# Reshaping a minibinder for a polyhydroxyalkanoic acid system protein

The target was a polyhydroxyalkanoic acid system protein from Cellvibrionaceae, possibly a single domain of it. Its binding site combined helix surfaces, a strand and neighbouring loops.

Target sequence: MKEVRVRRQHQLGQQACLEIADKITDGLINRIGGSKSVDGNTIHYKHISGSKGELVATDSALEINVKLGLLVRSLGKTIEQEINEACDKHLG

Starting binder, 85 residues: SESPLERKAKALLRKVQRGEVDIEEFLRQFGRLVDDFAEEVRGNGALQRFLRWYFRLVKKVLKTPEQAEERIKAEIKFIKDVLSQ

Predicted starting complex, target first:
Amino acid sequence: MKEVRVRRQHQLGQQACLEIADKITDGLINRIGGSKSVDGNTIHYKHISGSKGELVATDSALEINVKLGLLVRSLGKTIEQEINEACDKHLG
Amino acid sequence: SESPLERKAKALLRKVQRGEVDIEEFLRQFGRLVDDFAEEVRGNGALQRFLRWYFRLVKKVLKTPEQAEERIKAEIKFIKDVLSQ
Repeated sequence: MKEVRVRRQHQLGQQACLEIADKITDGLINRIGGSKSVDGNTIHYKHISGSKGELVATDSALEINVKLGLLVRSLGKTIEQEINEACDKHLG
Repeated sequence: SESPLERKAKALLRKVQRGEVDIEEFLRQFGRLVDDFAEEVRGNGALQRFLRWYFRLVKKVLKTPEQAEERIKAEIKFIKDVLSQ
């Protein structure tokens, strides 16, 4: 699995969604490292393992796309589960 | 030049390719390799936490010799990438 895609609907509006995406990304950085940059309603995440993430906040959905680095490519199902769990925690 | 960590990793790859280790023994030797790598990067706590998280996932999902070979090959590339910086 070279890529993980998660889309979660919400009724929070874009600004609240962006704040949640930012919080999710900061939590990930604190646990396993990496860096982020914010570009409008999109947060970009990079990790030394070669994985790259994109979290797009909209008025009605949070869209998360992760291209998996070689080291973790075969772990995609487990990583998808962790992403969904983070969304459950922060979006409900 | 090749680090001692790279040398150990390549030795494990050869054992896997020759069928000289089963999955349990692979995970034991791979786990020691990950511990040695974490020691090499002691000054980088985030990378250490990532390596420990990563190995826990590998233990959960690794079932076959083919997966073991792919895993150790990926580890060799990652060791090279990290230690060449």

The site included the target's Asn30 to Ile32, His47 to Ser49, and much of the stretch from Leu70 to Glu82. The binder met it with helices 3 and 4. Nothing was measured in a lab: all structures and binding effects were computed. At each step, a script made replacements in the baseline, the best design so far.

## Step 1: p.Ala38Ile

The binder's Ala38, in helix 2, had no steady contact with the target. Predicted binding improved after p.Ala38Ile, which became the baseline. Isoleucine made no lasting contact either, so the interface did not explain the gain.

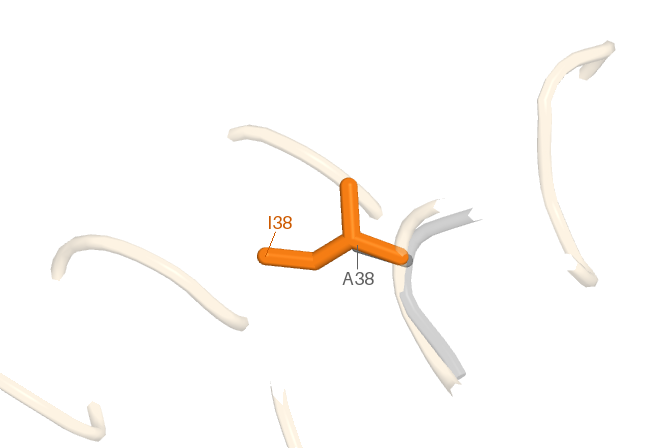
The p.Ala38Ile site, with the old side chain gray and the new one orange; target residues, blue in close-ups, are too distant to appear. Each close-up shows one of several predicted models, with close polar atoms joined by dashes; the discussion ignores those that don't recur across predictions.

## Step 2: p.Arg71Asn

In helix 4, the binder's Arg71 hydrogen-bonded to the target's Ser74 and Leu71 backbone. With p.Arg71Asn, the binder was expected to bind more tightly, and the replacement was kept. Asparagine lost both bonds, but the binder's Ala74 gained contact with target Leu70. Removing the long side chain may have let the helix settle more comfortably.

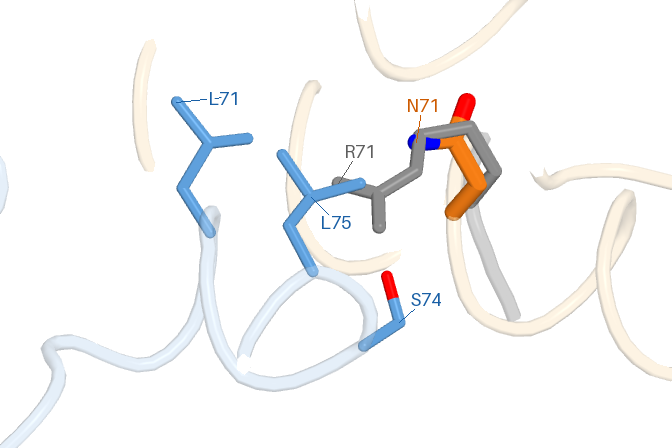
p.Arg71Asn beside target Leu71, Ser74 and Leu75.

## Step 3: p.Leu57Val/p.Glu75Thr

The binder's Leu57, in helix 3, rested on target Leu75 and Thr78, while its Glu75, in helix 4, lay against target Leu71. The variant was predicted to bind better and became the baseline.

Valine kept both partners, and threonine only grazed Leu71. The binder's Trp53 now packed against target Glu82, and its Tyr54 against target Val72. Smaller side chains perhaps let these aromatics fit more closely, though neither replacement was tested alone.

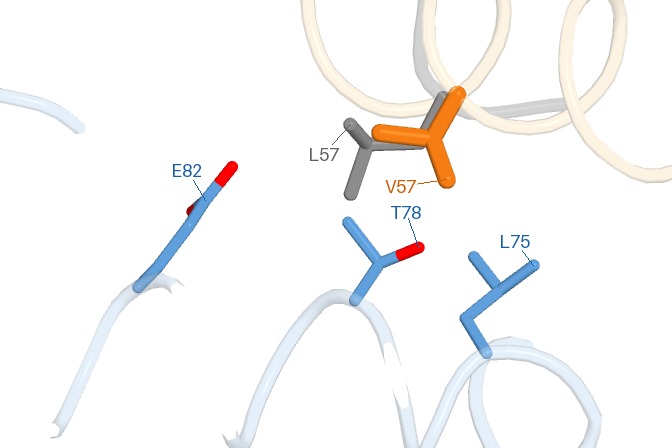
p.Leu57Val with target Leu75, Thr78 and Glu82.

## Step 4: p.Ala46Arg/p.Tyr54Leu/p.Lys77Asn

The binder's Ala46 brushed target Ile32 and Gly33, its Tyr54 covered Leu71, Val72 and Leu75, and its Lys77 leaned on Leu70. These replacements were predicted to leave it far less able to bind.

Arg46 reached the target's Gly33 and Gly34 backbone, but Leu54 held only Leu71, and Asn77 let go. The binder's Arg49, Trp53 and Phe78 also lost contacts. The added hydrogen bond apparently could not offset the thinner packing.

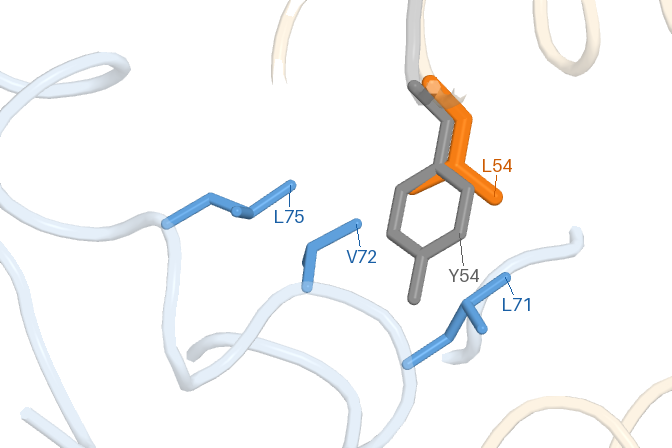
p.Tyr54Leu with target Leu71, Val72 and Leu75.

## Step 5: p.Tyr54Val/p.Val61Leu/p.Ala74Leu

Besides Tyr54, this step changed the binder's Val61, just within reach of target Leu75 and Thr78, and its Ala74, against target Leu70 and Leu71. The target was predicted to be bound far worse than by the baseline.

No reliable bound arrangement emerged. Shrinking the aromatic while enlarging two other side chains may have left a hollow in one place and crowding in another.

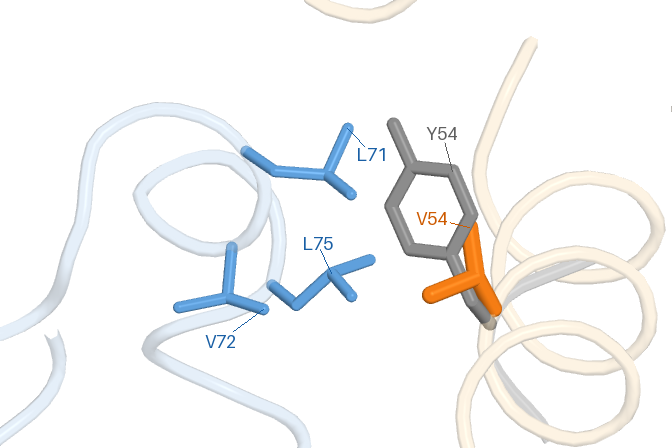
p.Tyr54Val near target Leu71, Val72 and Leu75.

## Step 6: p.Phe50Arg/p.Phe78Trp

The binder's Phe50, in helix 3, nestled among target Ile32, His47, Ser49, Leu71 and Val72. Its Phe78, in helix 4, touched Ile48, Ser49 and Leu71. Predicted binding fell sharply after the two replacements.

The binder could not be placed with confidence. Burying arginine's charge in a largely greasy pocket was probably costly, and tryptophan may have been too bulky.

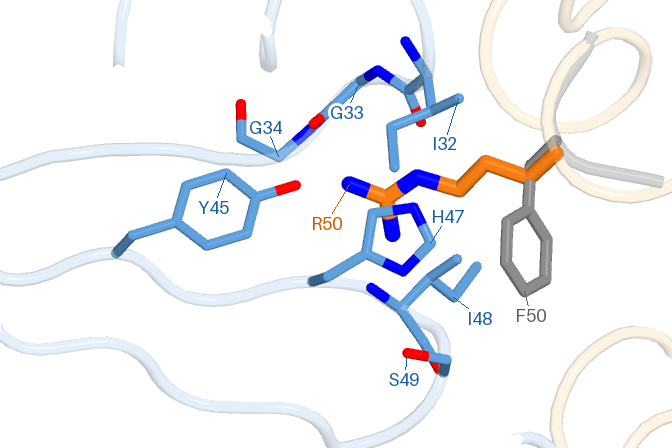
p.Phe50Arg, laid onto the earlier design's pose, near target Ile32, His47, Ile48 and Ser49.

## Step 7: p.Arg49Ile/p.Phe50His/p.Val57Ala

The binder's Arg49, in helix 3, hydrogen-bonded to the backbone of target Asn30 and Arg31 and lay along Arg31. Phe50 filled its pocket, and Val57 met target Leu75 and Thr78. With all three replaced, the binder was expected to bind much less tightly.

Its position was uncertain, but the chemistry suggested several causes: isoleucine's side chain cannot hydrogen-bond, histidine is more polar than phenylalanine, and alanine covers little surface.

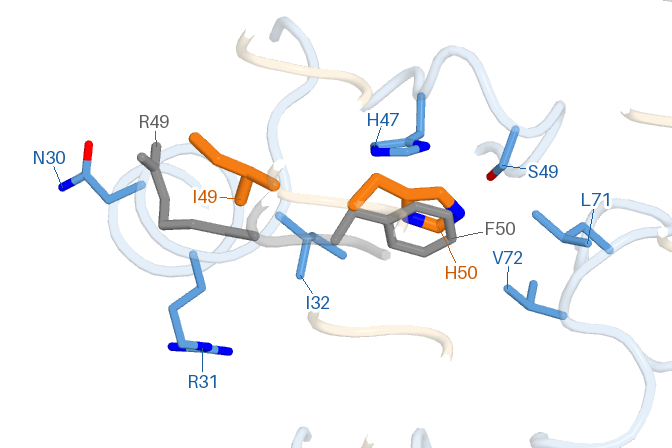
p.Phe50His and p.Arg49Ile near target Asn30, Arg31, Ile32, His47 and Leu71.

## Step 8: p.Arg49Thr/p.Ala74Val

Here the binder's backbone-binding Arg49 changed along with its Ala74, which sat on target Leu70 and Leu71. The variant was predicted to bind worse.

Val74 kept both leucines, whereas Thr49 merely skimmed target Arg31 and Ile32. Threonine was probably too short to supply arginine's hydrogen bonds, although crowding by valine could not be excluded.

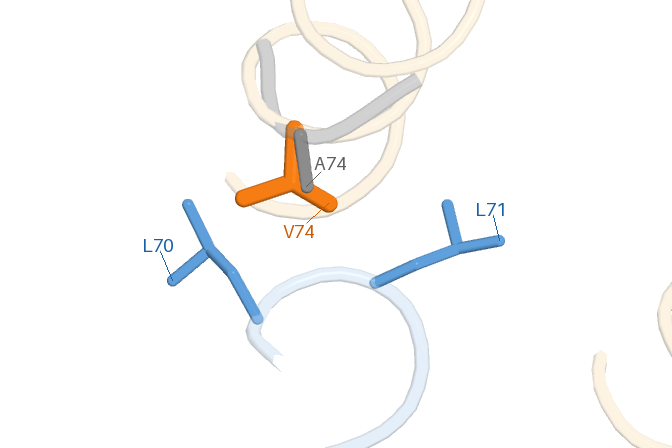
p.Ala74Val against target Leu70 and Leu71.

## Step 9: p.Leu47Gly/p.Val61Ala/p.Lys77Asp

The binder's Leu47, in helix 3, touched target Ile48, its Val61 grazed Leu75 and Thr78, and its Lys77 met Leu70. The variant was modelled as far less able to bind.

Gly47 and Asp77 lost their partners, while Ala61 stayed marginal. The binder's Val58 and Lys60 gained contacts, but its Phe50, Trp53 and Phe78 each lost some, and its Arg56 approached the like-charged target Arg31. The binder seemed to have shifted, perhaps because glycine both removed packing and loosened the helix.

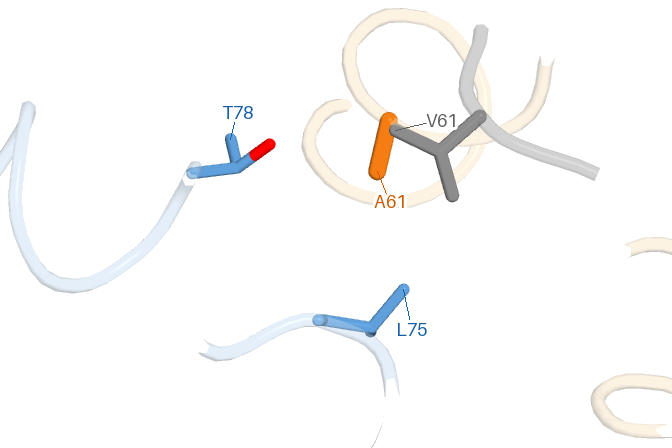
p.Val61Ala near target Leu75 and Thr78.

## Step 10: p.Leu47Lys/p.Val61Ile/p.Lys77Asn

The same binder positions, facing target Ile48, Leu75 and Leu70 respectively, received different residues. The target was expected to be bound less well than by the baseline.

Lys47 still lay against Ile48, and Ile61 packed onto Leu75, but Asn77 lost Leu70. That loss, or a charge beside the nonpolar Ile48, may have outweighed the added packing.

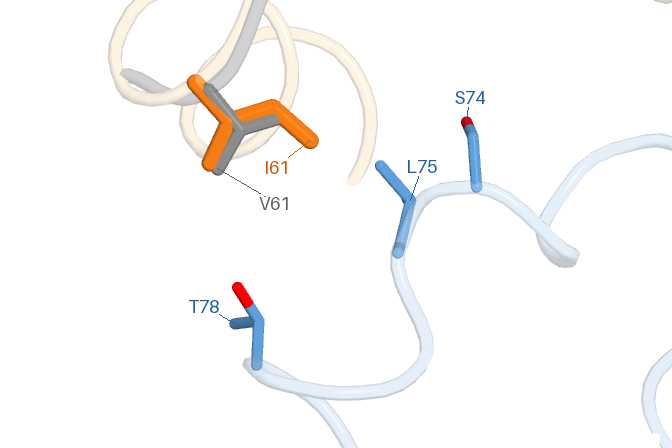
p.Val61Ile with target Ser74, Leu75 and Thr78.

## Step 11: p.Trp53Tyr

The binder's Trp53, in helix 3, packed against target Leu75, Ile79 and Glu82 and hydrogen-bonded to the glutamate. Predicted binding dropped steeply after p.Trp53Tyr.

Tyrosine kept the hydrogen bond and touched target Ile32, but lost Leu75 and Ile79. This lone replacement suggested that the bond was not enough: the site also needed tryptophan's broad double ring against its hydrophobic surface.

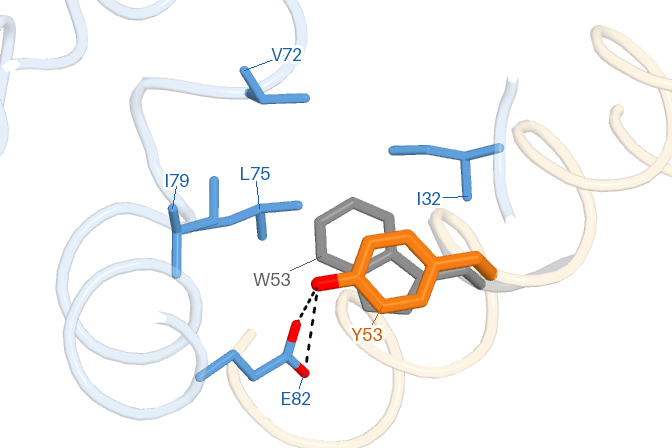
p.Trp53Tyr among target Ile32, Val72, Leu75, Ile79 and Glu82.

## Step 12: p.Val82Ser

Near the end of helix 4, the binder's Val82 touched target Ile48. With p.Val82Ser, the binder was expected to bind less tightly. Serine made no steady contact, and the binder's Phe50 lost target Ile32. A nonpolar residue at this edge probably helped keep the central phenylalanine seated.

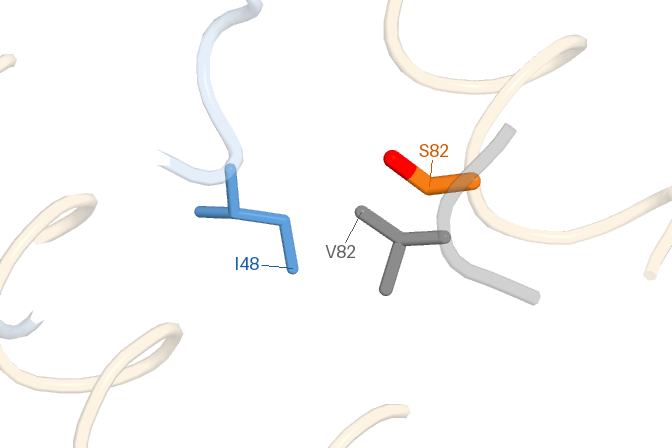
p.Val82Ser beside target Ile48.

## Step 13: p.Gln17Glu/p.Arg32Glu

The binder's Gln17, in helix 1, and Arg32, in helix 2, had no regular target partners. The variant was predicted to bind about as well, and the baseline stayed. Neither glutamate engaged the target, which likely explained why the added negative charge mattered little.

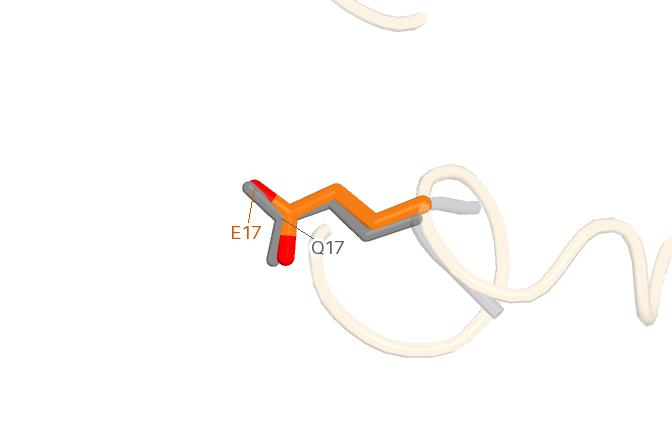
The p.Gln17Glu site, with no target residue near enough to draw.

## Step 14: p.Tyr54Leu/p.Thr75Tyr/p.Lys77Met

The binder's Tyr54 spanned target Leu71, Val72 and Leu75, its Thr75 brushed Leu71, and its Lys77 met Leu70. The replacements were predicted to leave it less able to bind.

Leu54 again held only Leu71, Tyr75 packed on that same residue, and Met77 made no lasting contact. An aromatic at position 75 apparently did not make up for the coverage lost at 54 and 77.

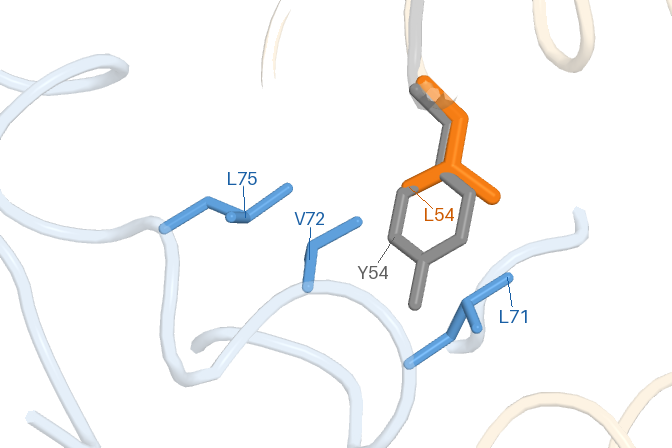
p.Tyr54Leu beside target Leu71, Val72 and Leu75.

## Step 15: p.Phe50Arg/p.Lys77Leu

This step paired the binder's pocket-filling Phe50 with Lys77, its contact to target Leu70. The target was predicted to be bound far more weakly than by the baseline.

No trustworthy placement was found. Both variants carrying Arg50 ended this way despite different accompanying replacements, which pointed to charge in the pocket without isolating it.

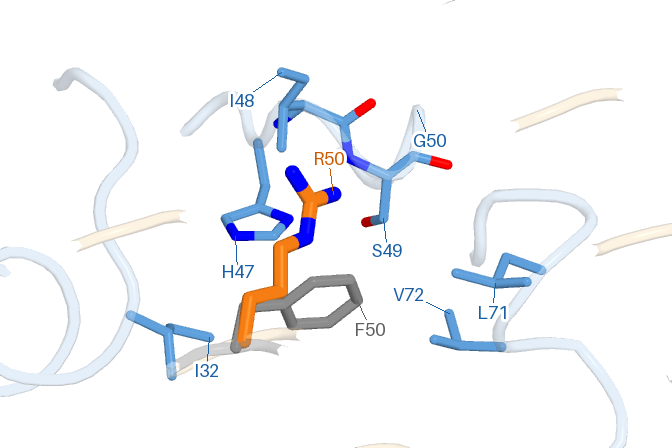
p.Phe50Arg, laid onto the earlier design's pose, among target Ile32, His47, Ser49, Leu71 and Val72.

## Step 16: p.Gln29Glu/p.Leu62Ile/p.Asn71Glu

The binder's Gln29 in helix 2, Leu62 in a loop and Asn71 in helix 4 all lacked steady target contacts. Predicted binding improved after these replacements, and all were carried forward.

Glu71 hydrogen-bonded to target Ser74, Ile62 grazed that serine, and Glu29 stayed clear. The binder's Val61 settled onto target Leu75, while its Tyr54 lost Val72 and its Lys77 lost Leu70. A carboxylate accepts hydrogen bonds well from serine, making Glu71 a plausible contributor, though it was not tested alone.

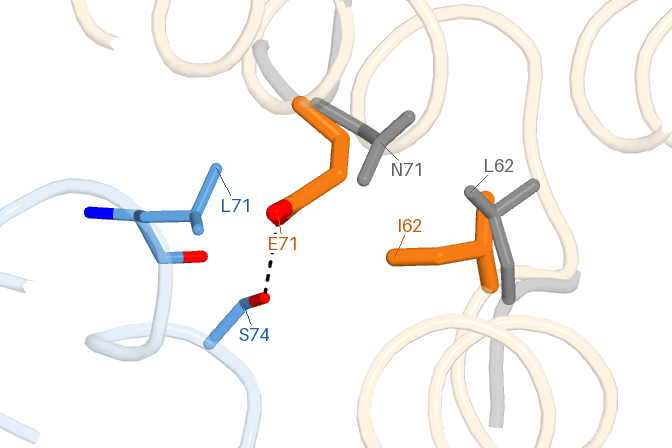
p.Asn71Glu and p.Leu62Ile with target Leu71 and Ser74.

## Step 17: p.Tyr54Ala/p.Val57Ile

In the new baseline, the binder's Tyr54 lay on target Leu71 and Leu75, and its Val57 on Leu75 and Thr78. With both replaced, the binder was expected to bind far less tightly.

The bound arrangement was unreliable. Alanine probably left a gap over the leucines that a slightly larger residue one turn away could not fill.

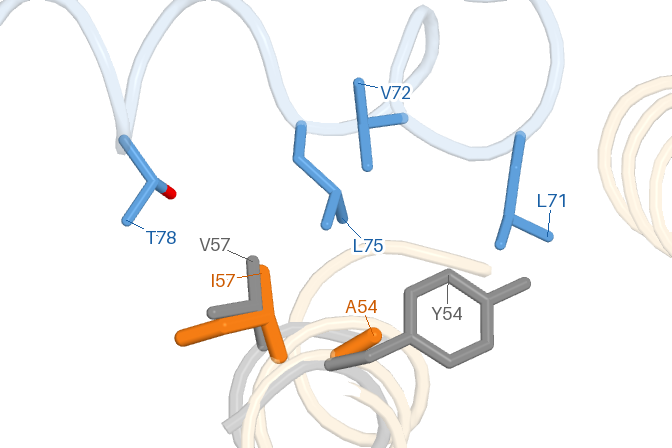
p.Val57Ile and p.Tyr54Ala near target Leu71, Val72, Leu75 and Thr78.

## Step 18: p.Leu47Ile/p.Arg49Leu/p.Val58Ile

The binder's Leu47 touched target Ile48, its Arg49 bonded to the Asn30 and Arg31 backbone, and its Val58 just reached Leu75. The variant was predicted to bind worse.

Ile47 kept Ile48 and Ile58 packed on Leu75, but Leu49 formed no hydrogen bonds. The binder's Trp53 also traded target Glu82 for Ile32. Extra hydrophobic contact seemed a poor exchange for those polar anchors.

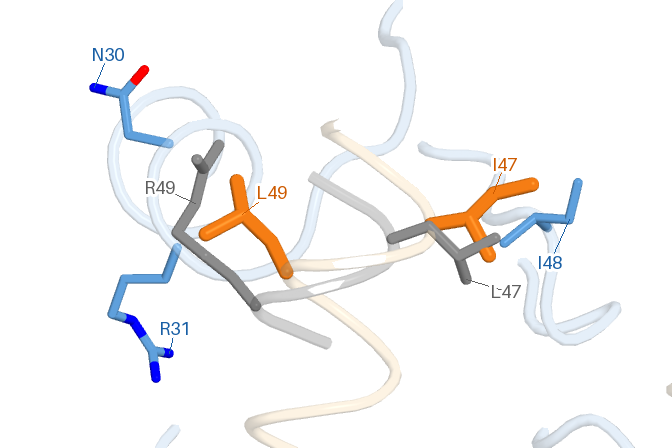
p.Arg49Leu and p.Leu47Ile with target Asn30, Arg31 and Ile48.

## Step 19: p.Arg49Lys

The binder's Arg49, hydrogen-bonded to the backbone of target Asn30 and Arg31, was now changed alone. The p.Arg49Lys variant was modelled as less able to bind.

Lysine still lay along Arg31, and the binder's Val58 gained target Leu75, but the backbone bonds disappeared. Positive charge was apparently insufficient, probably because arginine's flat, branched tip can bridge neighbouring carbonyl oxygens.

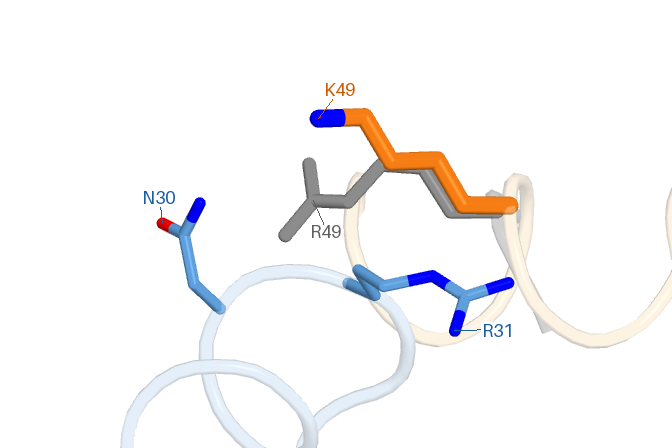
p.Arg49Lys beside target Asn30 and Arg31.

## The resulting design

The best design came from step 16. It carried p.Gln29Glu/p.Ala38Ile/p.Leu57Val/p.Leu62Ile/p.Arg71Glu/p.Glu75Thr and was predicted to bind far better than the starting binder, with a confidently modelled interface.

Final sequence: SESPLERKAKALLRKVQRGEVDIEEFLREFGRLVDDFIEEVRGNGALQRFLRWYFRVVKKVIKTPEQAEEEIKATIKFIKDVLSQ

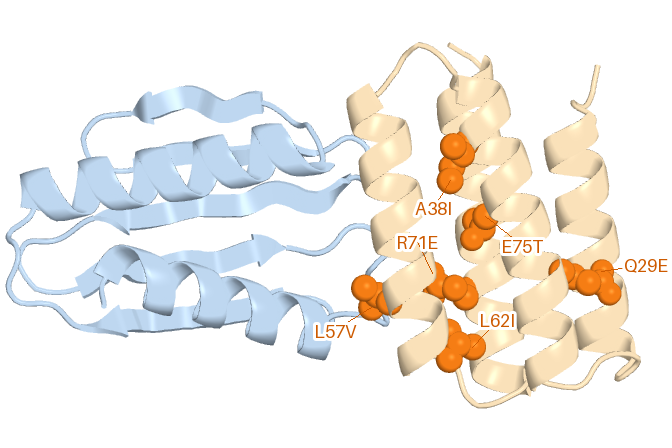
The final complex, with the target pale blue, the binder pale orange and side chains that differ from the start as orange spheres.

## What this target wants from a binder

The predictions favored an aromatic centre on the binder: Phe50 in the pocket between target Ile32 and Leu71, Trp53 over Leu75 and Ile79 while bonding to Glu82, Tyr54 across Leu71 and Leu75, and Phe78 against Ile48, Ser49 and Leu71. Only Trp53 was tested alone, so the evidence for the others was less direct.

Around that centre, they favored modest nonpolar side chains, with the binder's Leu47 and Val82 on target Ile48, Val57 and Val61 on Leu75, and Ala74 on Leu70. Polar anchors completed the interface: the binder's Arg49 for the target backbone at Asn30 and Arg31, and its Glu71 for target Ser74.

The predictions argued against charged or more polar residues at binder position 50, smaller side chains at 53 or 54, serine at 82, and giving up arginine at 49, even for lysine.